Researcher: An arginine sits in a loop of our target, beside a histidine and near a helix with exposed hydrophobic side chains. The protein is the PTS mannose/fructose/sorbose transporter subunit IIB from a Chloroflexota bacterium.

Target sequence: MVALVRVDDRLIHGQVTAVWCRAWNLDRIIVVDDEVAADPFMQEVYRLAAPSGIQVQVVSLEDAVPLLRQEREDEGHRTMVLLRSVAGAVALYERGFAFPALNLGGIGMGPGRRPLWRNIAASPQEIALLKRLARQGVEVTLQPVPDDRPVPLADRVG

Starting minibinder, 85 residues: MKPETLIEISEELMKKYSKETLEEMVEGKEESFLKLYNEYKEKYGDDAEEAADDAILVIIAILLYYNGKIKSEEELAEFLKKLAQ

This is the structural model for those sequences.
């Protein structure tokens, strides 16, 4: 099953990924990222960075939807879908893999971005994309780590 | 962290630790993260957690170089720049 769909601009990073896997009882991570999917060394780094016992797959956006539909039907496993960016998450949704909730983790400051909550920033374009998901019924929350109370997107944007 | 910072971390780790110690550090990632985080507090301040997380990825990249999958120090540096983006 797909238990969590999360944006984290650092993808798999030790402590944060470990606490999410433990809190959500995850056994799989599927990274949807075109750059990593094209780079076997980056894939190896992320596979080794993941907590012990966690299976990691990396897939391009183009190949993601059929894989994730199969993963959703696999009730023997609990999977996090992990994306680098808001744009990637919205593209995945609009290509035909709908999900009921989106968890926003770390998104660093960058050109045009403003802070929303803690280490989570977004540009006006990214906020518009997230609002488009919200209008489709997606619950969008900001939550750096599981111990943080999830903050609804609507509380941080007008 | 910035690309230059990841390269600096890589050079420090390669100088400080043997290949065998770096392998052990990846096997015990949670303990290694805590050790690196505590060491990095003085140098990186508020960025110490990010630096320690990045250092775990850097250790893995160093091991790819030591195992011959990354072929040269130049290739390792380019890979670290890619990780840092």
């Amino acid at each position: 099953m797909v238990a969590l769909v999360r944006v984290d601009d650092r993808l798999i990073h030790g402590q944060v990924t470990a606490v999410w896997c433990r809190a959500w009882n995850l056994d799989r991570i599927i990274v949807v990222d075109d750059e990593v999917a094209a780079d076997p060394f980056m894939q190896e780094v992320y596979r080794l960075a993941a907590p012990s016992g966690i299976q990691v797959q990396v897939v391009s956006l183009e190949d993601a939807v059929p894989l994730l539909r199969q993963e959703r039907e696999d009730e023997g496993h609990r999977t996090m879908v992990l994306l680098r960016s808001v744009a990637g998450a919205v593209a995945l949704y609009e290509r035909g893999f709908a999900f009921p909730a989106l968890n926003l983790g770390g998104i660093g400051m960058g050109p045009g971005r403003r802070p929303l909550w803690r280490n989570i920033a977004a540009s006006p374009q990214e906020i518009a994309l997230l609002k488009r998901l919200a209008r489709q019924g997606v619950e969008v929350t900001l939550q750096p780590v599981p111990d943080d109370r999830p903050v609804p997107l609507a509380d941080r944007v007008g | 962290m910035k690309p230059e910072t990841l390269i600096e971390i890589s050079e420090e780790l390669m100088k400080k630790y043997s290949k065998e110690t770096l392998e052990e550090m990846v096997e015990g990632k949670e303990e290694s993260f805590l050790k690196l985080y505590n060491e990095y507090k003085e140098k990186y301040g508020d960025d110490a957690e990010e630096a320690a997380d990045d250092a775990i990825l850097v250790i893995i990249a160093i091991l790819l170089y030591y195992n011959g999958k990354i072929k040269s120090e130049e290739e390792l540096a380019e890979f670290l720049k890619k990780l840092a983006q």

Modeller: That arginine is the target's R10, and its hydrophobic patch includes F41, M42, V45, L48 and A49. Every structure and binding outcome here is computed, not measured. Each mutant is compared with the reference, the best design so far.

Researcher: Take F33Y/L57Y/I60V. The binder's F33 lies against target Q15. In its fourth helix, L57 rests on target V45, and I60 on V45, L48 and A49. Does predicted binding go up, go down or stay flat?

Modeller: Down. Y33 and V60 keep the same partners, while Y57 adds target Y46, A49 and a hydrogen bond to the I12 backbone. The binder's E50 stops resting against target R10, which may offset those gains, but no single change can be blamed.

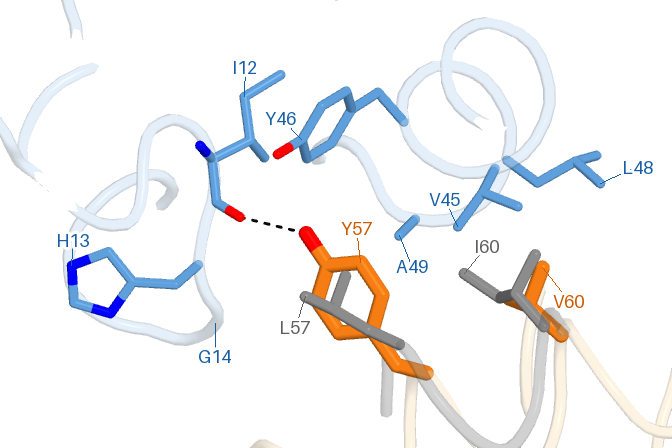
L57Y and I60V near target I12, V45, Y46, L48 and A49, with old side chains gray, new ones orange and target residues blue. Dashes in these pictures mark polar contacts in a single prediction; a bond that most other predictions lack is treated as absent in the text.

Researcher: Next is E50N/L64A/K82Y. E50 touches target R10, L64 grazes F41, E44 and V45, and K82, in the fifth helix, pairs with D39 and leans on M42. Does this mutant retain less predicted affinity?

Modeller: Yes, far less. A64 touches target F41 and Y82 keeps M42, but N50 has no lasting partner and the D39 salt bridge is gone. Removing charges that complement the target probably hurts.

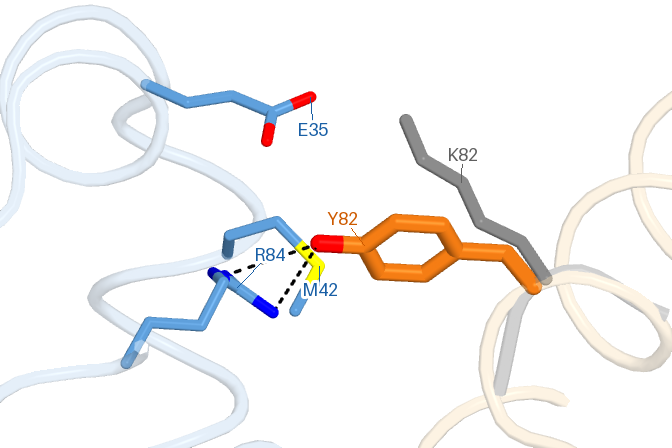
K82Y near target E35, M42 and R84, with the old binder laid onto the new pose.

Researcher: In Y17F/K35Y/L57K, the binder's Y17 and K35 have no regular target contact, and L57 rests on target V45. Is modelled binding stronger or weaker?

Modeller: Much stronger, and this becomes the reference. F17 and Y35 stay off the interface. K57 lies along target V45, Y46 and A49 and hydrogen-bonds to the I12 backbone, despite the like charge of R10 nearby. The binder's D53 also gains a bond to the target's G14 backbone. Lysine's hydrocarbon stem and polar tip may suit this border between helix and loop. Still, Y57 reaches the same partners, and the other two changes could contribute.

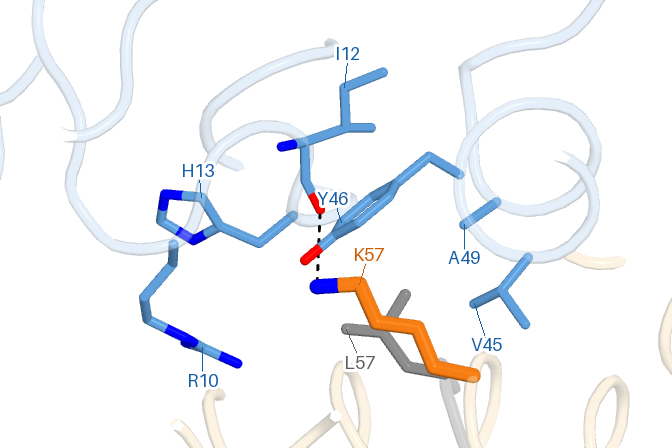
L57K among target R10, I12, H13, V45, Y46 and A49.

Researcher: Now V26W/K69R/F79M. V26, in the second helix, brushes target L48. The loop residue K69 touches F41, and F79, in the fifth helix, covers F41, M42 and V45. Which bin does the prediction fall in: stronger, weaker or unchanged?

Modeller: Weaker, by a lot. W26 hydrogen-bonds to the target's L48 backbone and R69 pairs with E44, but M79 loses V45, and the binder's L64 and I70 come off F41. The new polar links apparently don't repay the thinner hydrophobic cover.

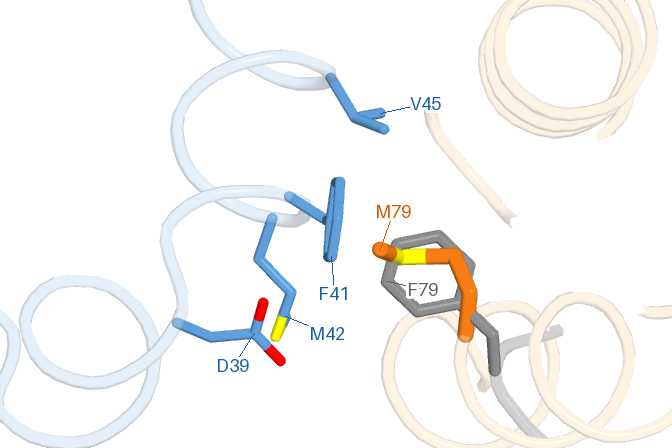
F79M beside target D39, F41, M42 and V45.

Researcher: Consider E50Q/D53L/L64Y, all in the fourth helix. E50 touches target R10, and L64 touches F41. D53 forms a salt bridge with R10, rests on H13 and bonds to the G14 backbone. What is the expected effect on affinity?

Modeller: It falls sharply, and the binder can't be placed reliably, so there are no new contacts to read. Removing two acids beside target R10 is a plausible cause.

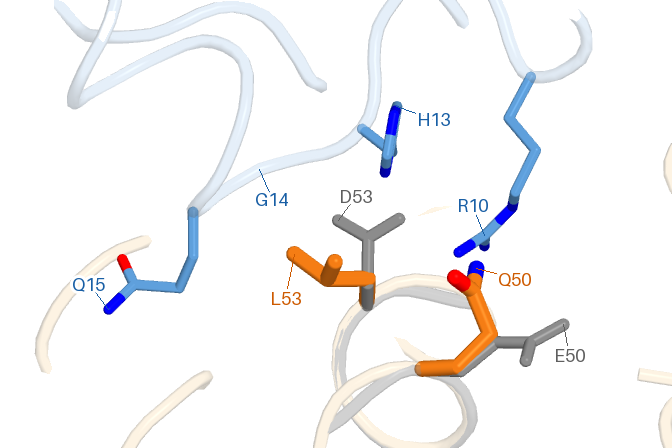
D53L and E50Q near target R10, H13, G14 and Q15, with the mutant laid onto the earlier pose.

Researcher: What about K29L/I60V/F79M? K29, in the third helix, hydrogen-bonds to the backbone of target L48 and A50 and touches A49. I60 and F79 cover the hydrophobic patch. Up, down or flat in the prediction?

Modeller: Far down, with no dependable binding arrangement. Leucine's side chain can't donate lysine's hydrogen bonds, and the other changes probably reduce the cover over the patch.

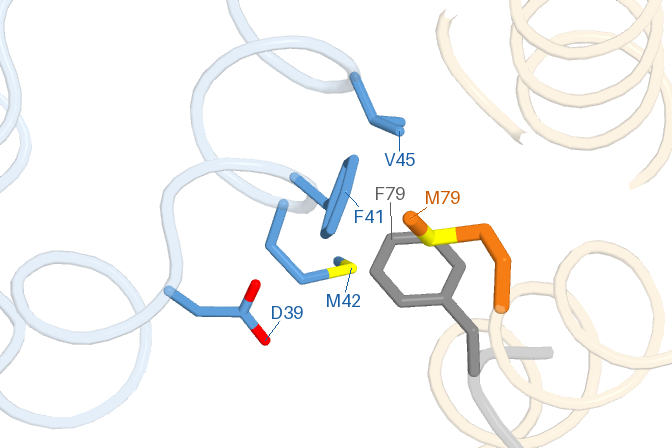
F79M with target D39, F41, M42 and V45.

Researcher: K57E/I60V/K69L alters K57, which bonds to the target's I12 backbone, I60 over V45, L48 and A49, and K69 on F41. Is less affinity predicted than for the reference?

Modeller: Yes, much less, and the placement is uncertain. An acid might look attractive near target R10, but glutamate can't donate a hydrogen bond to a backbone carbonyl. That may matter, although the changes aren't separable.

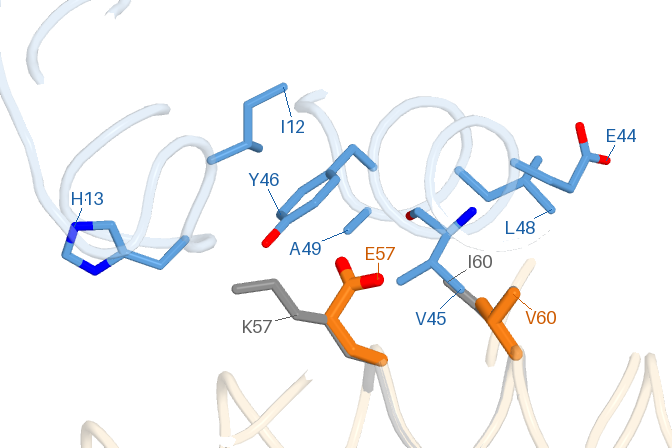
K57E and I60V near target I12, V45, Y46, L48 and A49, with the mutant laid onto the earlier pose.

Researcher: Then K29R/E50M/K82E. K29 holds the target backbone at L48 and A50, E50 touches R10, and K82 pairs with D39 while touching E35 and M42. Is the computed binding stronger or weaker?

Modeller: Far weaker, with no trustworthy pose. E82 would face the target's acidic E35 and D39, and M50 offers R10 no countercharge, so poor charge matching is a likely factor.

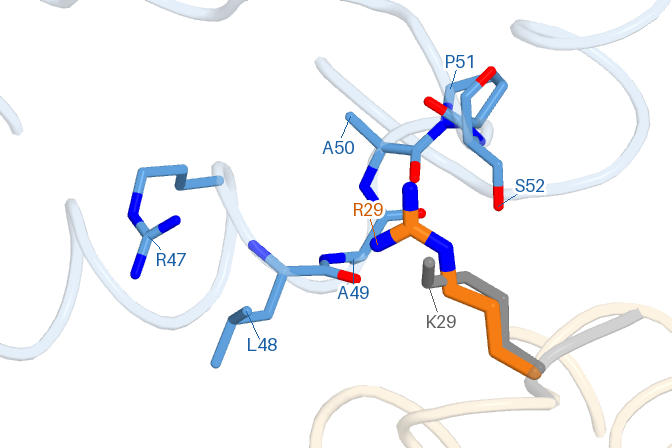
K29R near target L48, A49, A50 and P51, with the mutant laid onto the earlier pose.

Researcher: K29Y/E49D/K82R changes those same two lysines, along with the fourth helix's E49, which grazes target Q15. Is it predicted to be a stronger binder, a weaker one or no different?

Modeller: A much weaker one. Y29 bonds to the target's G14 backbone instead of L48 and A50, and D49 only brushes R10. R82 keeps target D39 but loses E35 and M42, and the binder's D54 loses its salt bridge to R10. Keeping the charges doesn't seem enough to keep the fit.

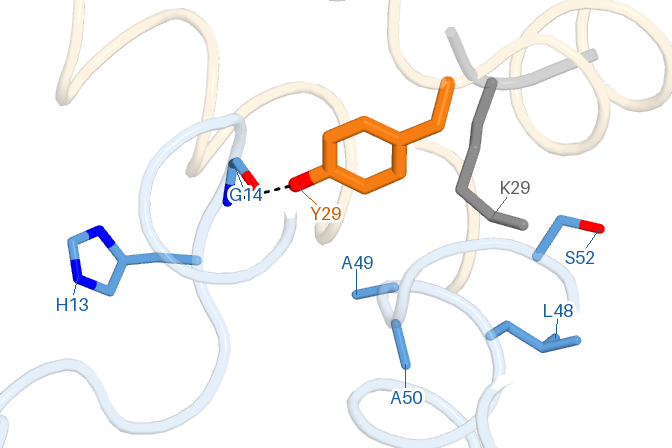
K29Y among target H13, G14, L48, A49 and A50.

Researcher: In E49S/K69R/F79Y, E49 is just within reach of target Q15, K69 touches F41, and F79 spans F41, M42 and V45. How does predicted affinity respond?

Modeller: It drops steeply. S49 finds no partner, R69 pairs with target E44, and Y79 touches D39, F41 and M42 but not V45. As with M79, losing V45 may cost more than the salt bridge returns.

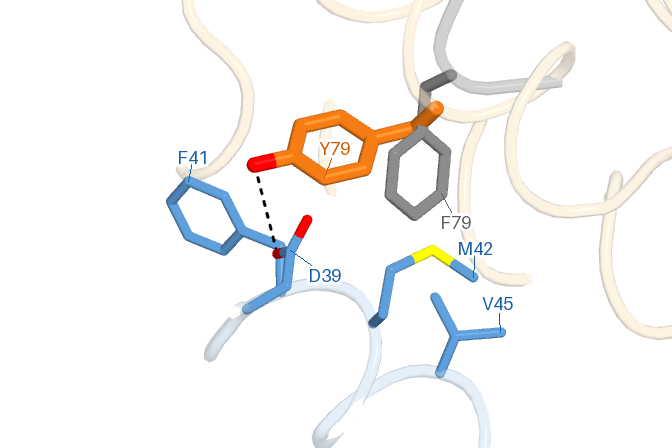
F79Y beside target D39, F41, M42 and V45.

Researcher: Take K29V/D53L/L64I. K29 bonds to target L48 and A50, D53 engages R10, H13 and G14, and L64 sits on F41. Does modelled binding rise, fall or hold?

Modeller: It falls a long way, and no pose is convincing. Valine and leucine side chains can't form hydrogen bonds, so polar anchors on both sides of the site are presumably lost.

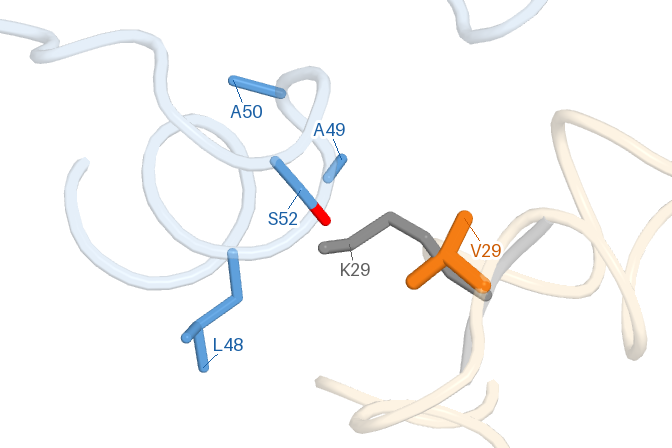
K29V near target L48, A49, A50 and S52, with the mutant laid onto the earlier pose.

Researcher: Next, K57W/K69I/L83F. K57 links the target's I12 to its helix, K69 touches F41, and L83, in the fifth helix, touches M42. Is this mutant expected to retain less affinity?

Modeller: Yes, far less, and its position on the target is unresolved. The bulky rings may crowd spaces that slimmer side chains fit, but that is a guess.

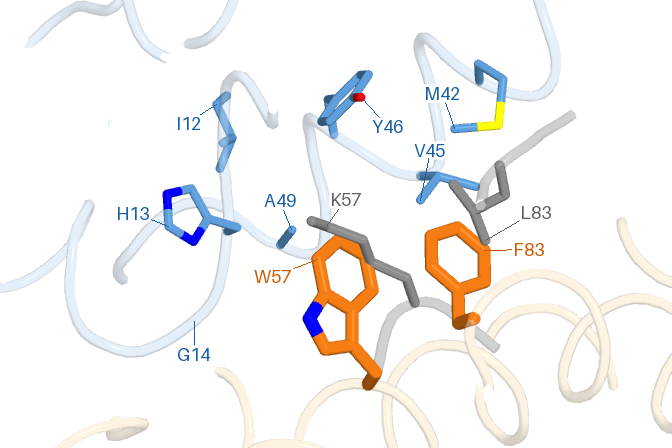
K57W and L83F near target I12, M42, V45, Y46 and A49.

Researcher: E49L/K57R/I60E is all in the fourth helix. E49 skims target Q15, K57 reaches I12, V45, Y46 and A49, and I60 covers V45, L48 and A49. Stronger or weaker, as predicted?

Modeller: Much weaker, and the binder sits differently. L49 meets target V16 and V145, while R57 and E60 have no sustained contact. Burying glutamate against a hydrophobic patch is costly, which could explain the move.

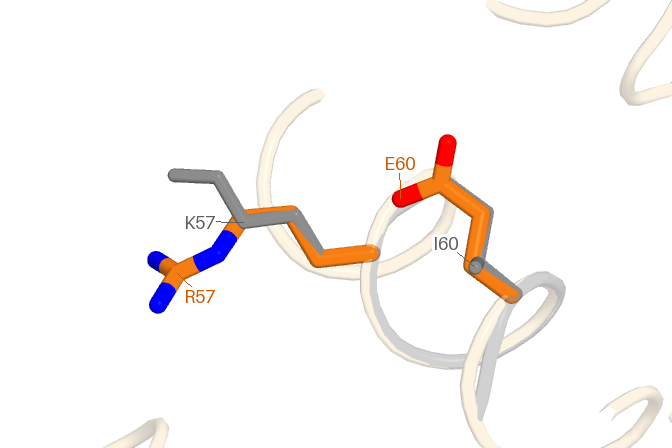
K57R and I60E with the old binder laid onto the new pose, where no target residue is close enough to draw.

Researcher: With F33H/I60V/F79W, F33 starts against target Q15, I60 on V45, L48 and A49, and F79 on F41, M42 and V45. How would you class the prediction: stronger, weaker or unchanged?

Modeller: Far weaker. H33 only skims target G14 and Q15, and V60 loses A49. W79 keeps phenylalanine's partners, but the binder's L64 and K69 leave F41. The patch seems sensitive to shape as well as hydrophobicity.

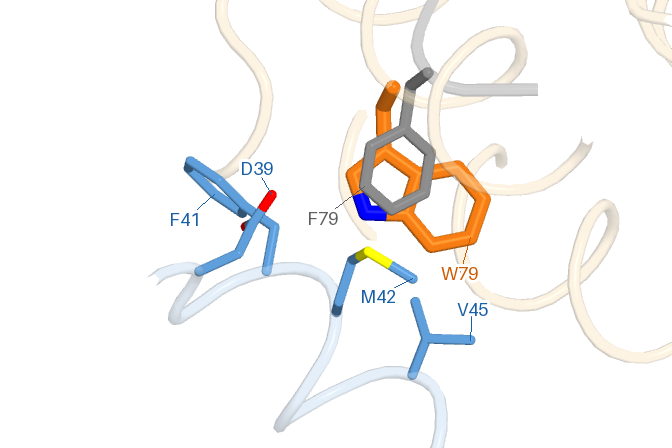
F79W beside target D39, F41, M42 and V45.

Researcher: Now D53Y/K57R/L64A. D53 pairs with target R10, K57 bonds to the I12 backbone, and L64 rests on F41. What happens to computed affinity?

Modeller: It decreases greatly, with no reliable docking. Tyrosine gives up the salt bridge and alanine offers less hydrophobic surface. Either could contribute, so this doesn't isolate arginine's effect.

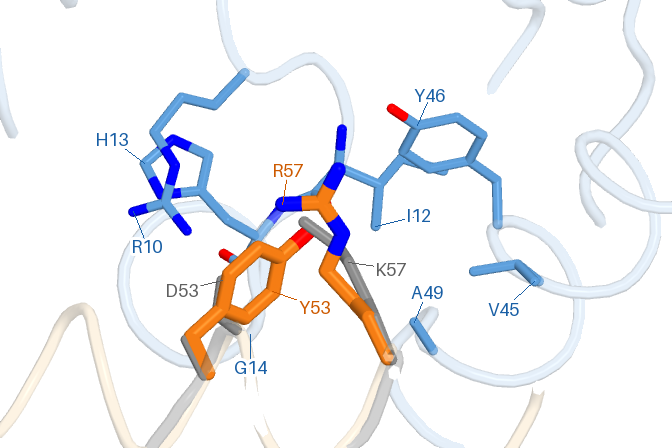
K57R and D53Y near target R10, I12, H13, G14 and V45, with the mutant laid onto the earlier pose.

Researcher: In P3L/A55G/V58I, P3 is in the first helix, and A55 and V58 are in the fourth. None keeps contact with the target. Is predicted binding up, down or flat?

Modeller: Up, so this becomes the reference. The new residues don't touch the target either. Elsewhere, the binder's E49 gains a hydrogen bond to target H13, A61 meets F41 and L64 meets E44, while K57 leaves A49 and K69 leaves F41. The fourth helix may settle differently, but the contacts don't show which change helps.

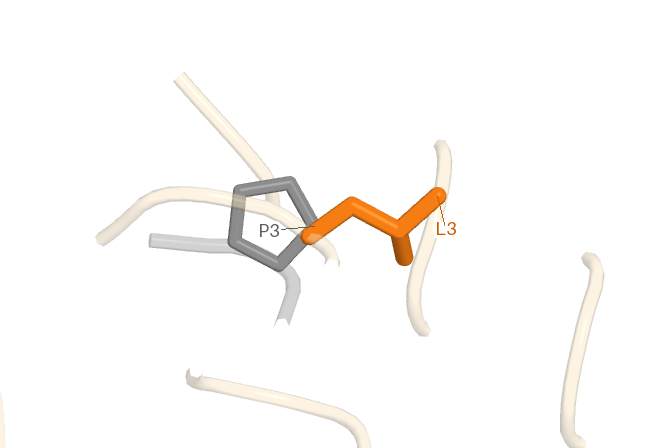
P3L, with no target residue close enough to draw.

Researcher: Consider E50S/I60L/I70V. E50 now forms a salt bridge with target R10, I60 covers V45, L48 and A49, and the loop residue I70 touches F41. Does the prediction leave it with less affinity?

Modeller: Yes, much less, and the pose is doubtful. Serine removes a charge from beside target R10, and the two subtler changes may loosen the hydrophobic fit.

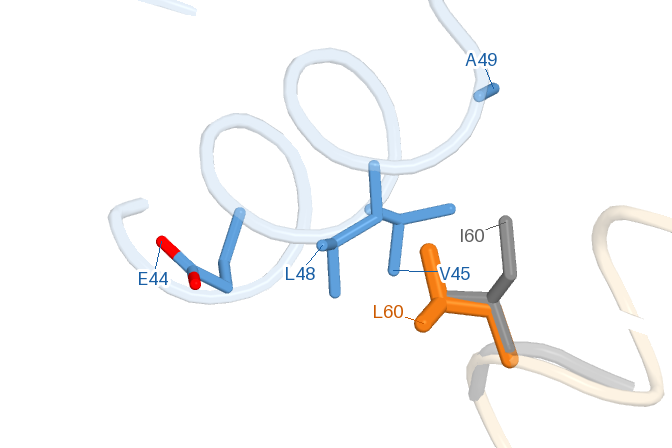
I60L near target E44, V45, L48 and A49, with the mutant laid onto the earlier pose.

Researcher: Which design is best overall?

Modeller: The one carrying P3L/Y17F/K35Y/A55G/L57K/V58I. It is predicted to bind far better than the start, with a confidently modelled interface.

Its sequence: MKLETLIEISEELMKKFSKETLEEMVEGKEESFLYLYNEYKEKYGDDAEEAADDGIKIIIAILLYYNGKIKSEEELAEFLKKLAQ

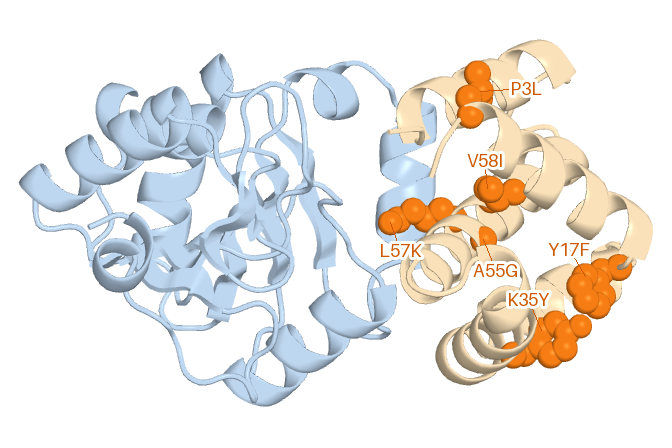
The whole final complex, with the target pale blue, the binder pale orange and side chains that differ from the start as orange spheres.

Researcher: What does this target want from a binder?

Modeller: The changes come in groups, so preferences at single positions are inferences. The predictions favor acids at binder positions 50, 53 and 54 around target R10, with E49 reaching H13 and F33 against Q15. They favor lysines at 29 and 57, where a slim stem lies on the target's helix and the tip bonds to backbone, and at 82, opposite target D39. Over the target's F41, M42, V45, L48 and A49, they favor closely fitting hydrophobic residues: the binder's I60, A61, L64, I70 and F79.

They disfavor stripping acids from around R10, putting an acid on the patch or opposite D39, and trading hydrophobic cover for a salt bridge at the edge. Even conservative swaps at the interface appear in mutants with much weaker predicted binding, while positions away from it remain worth exploring.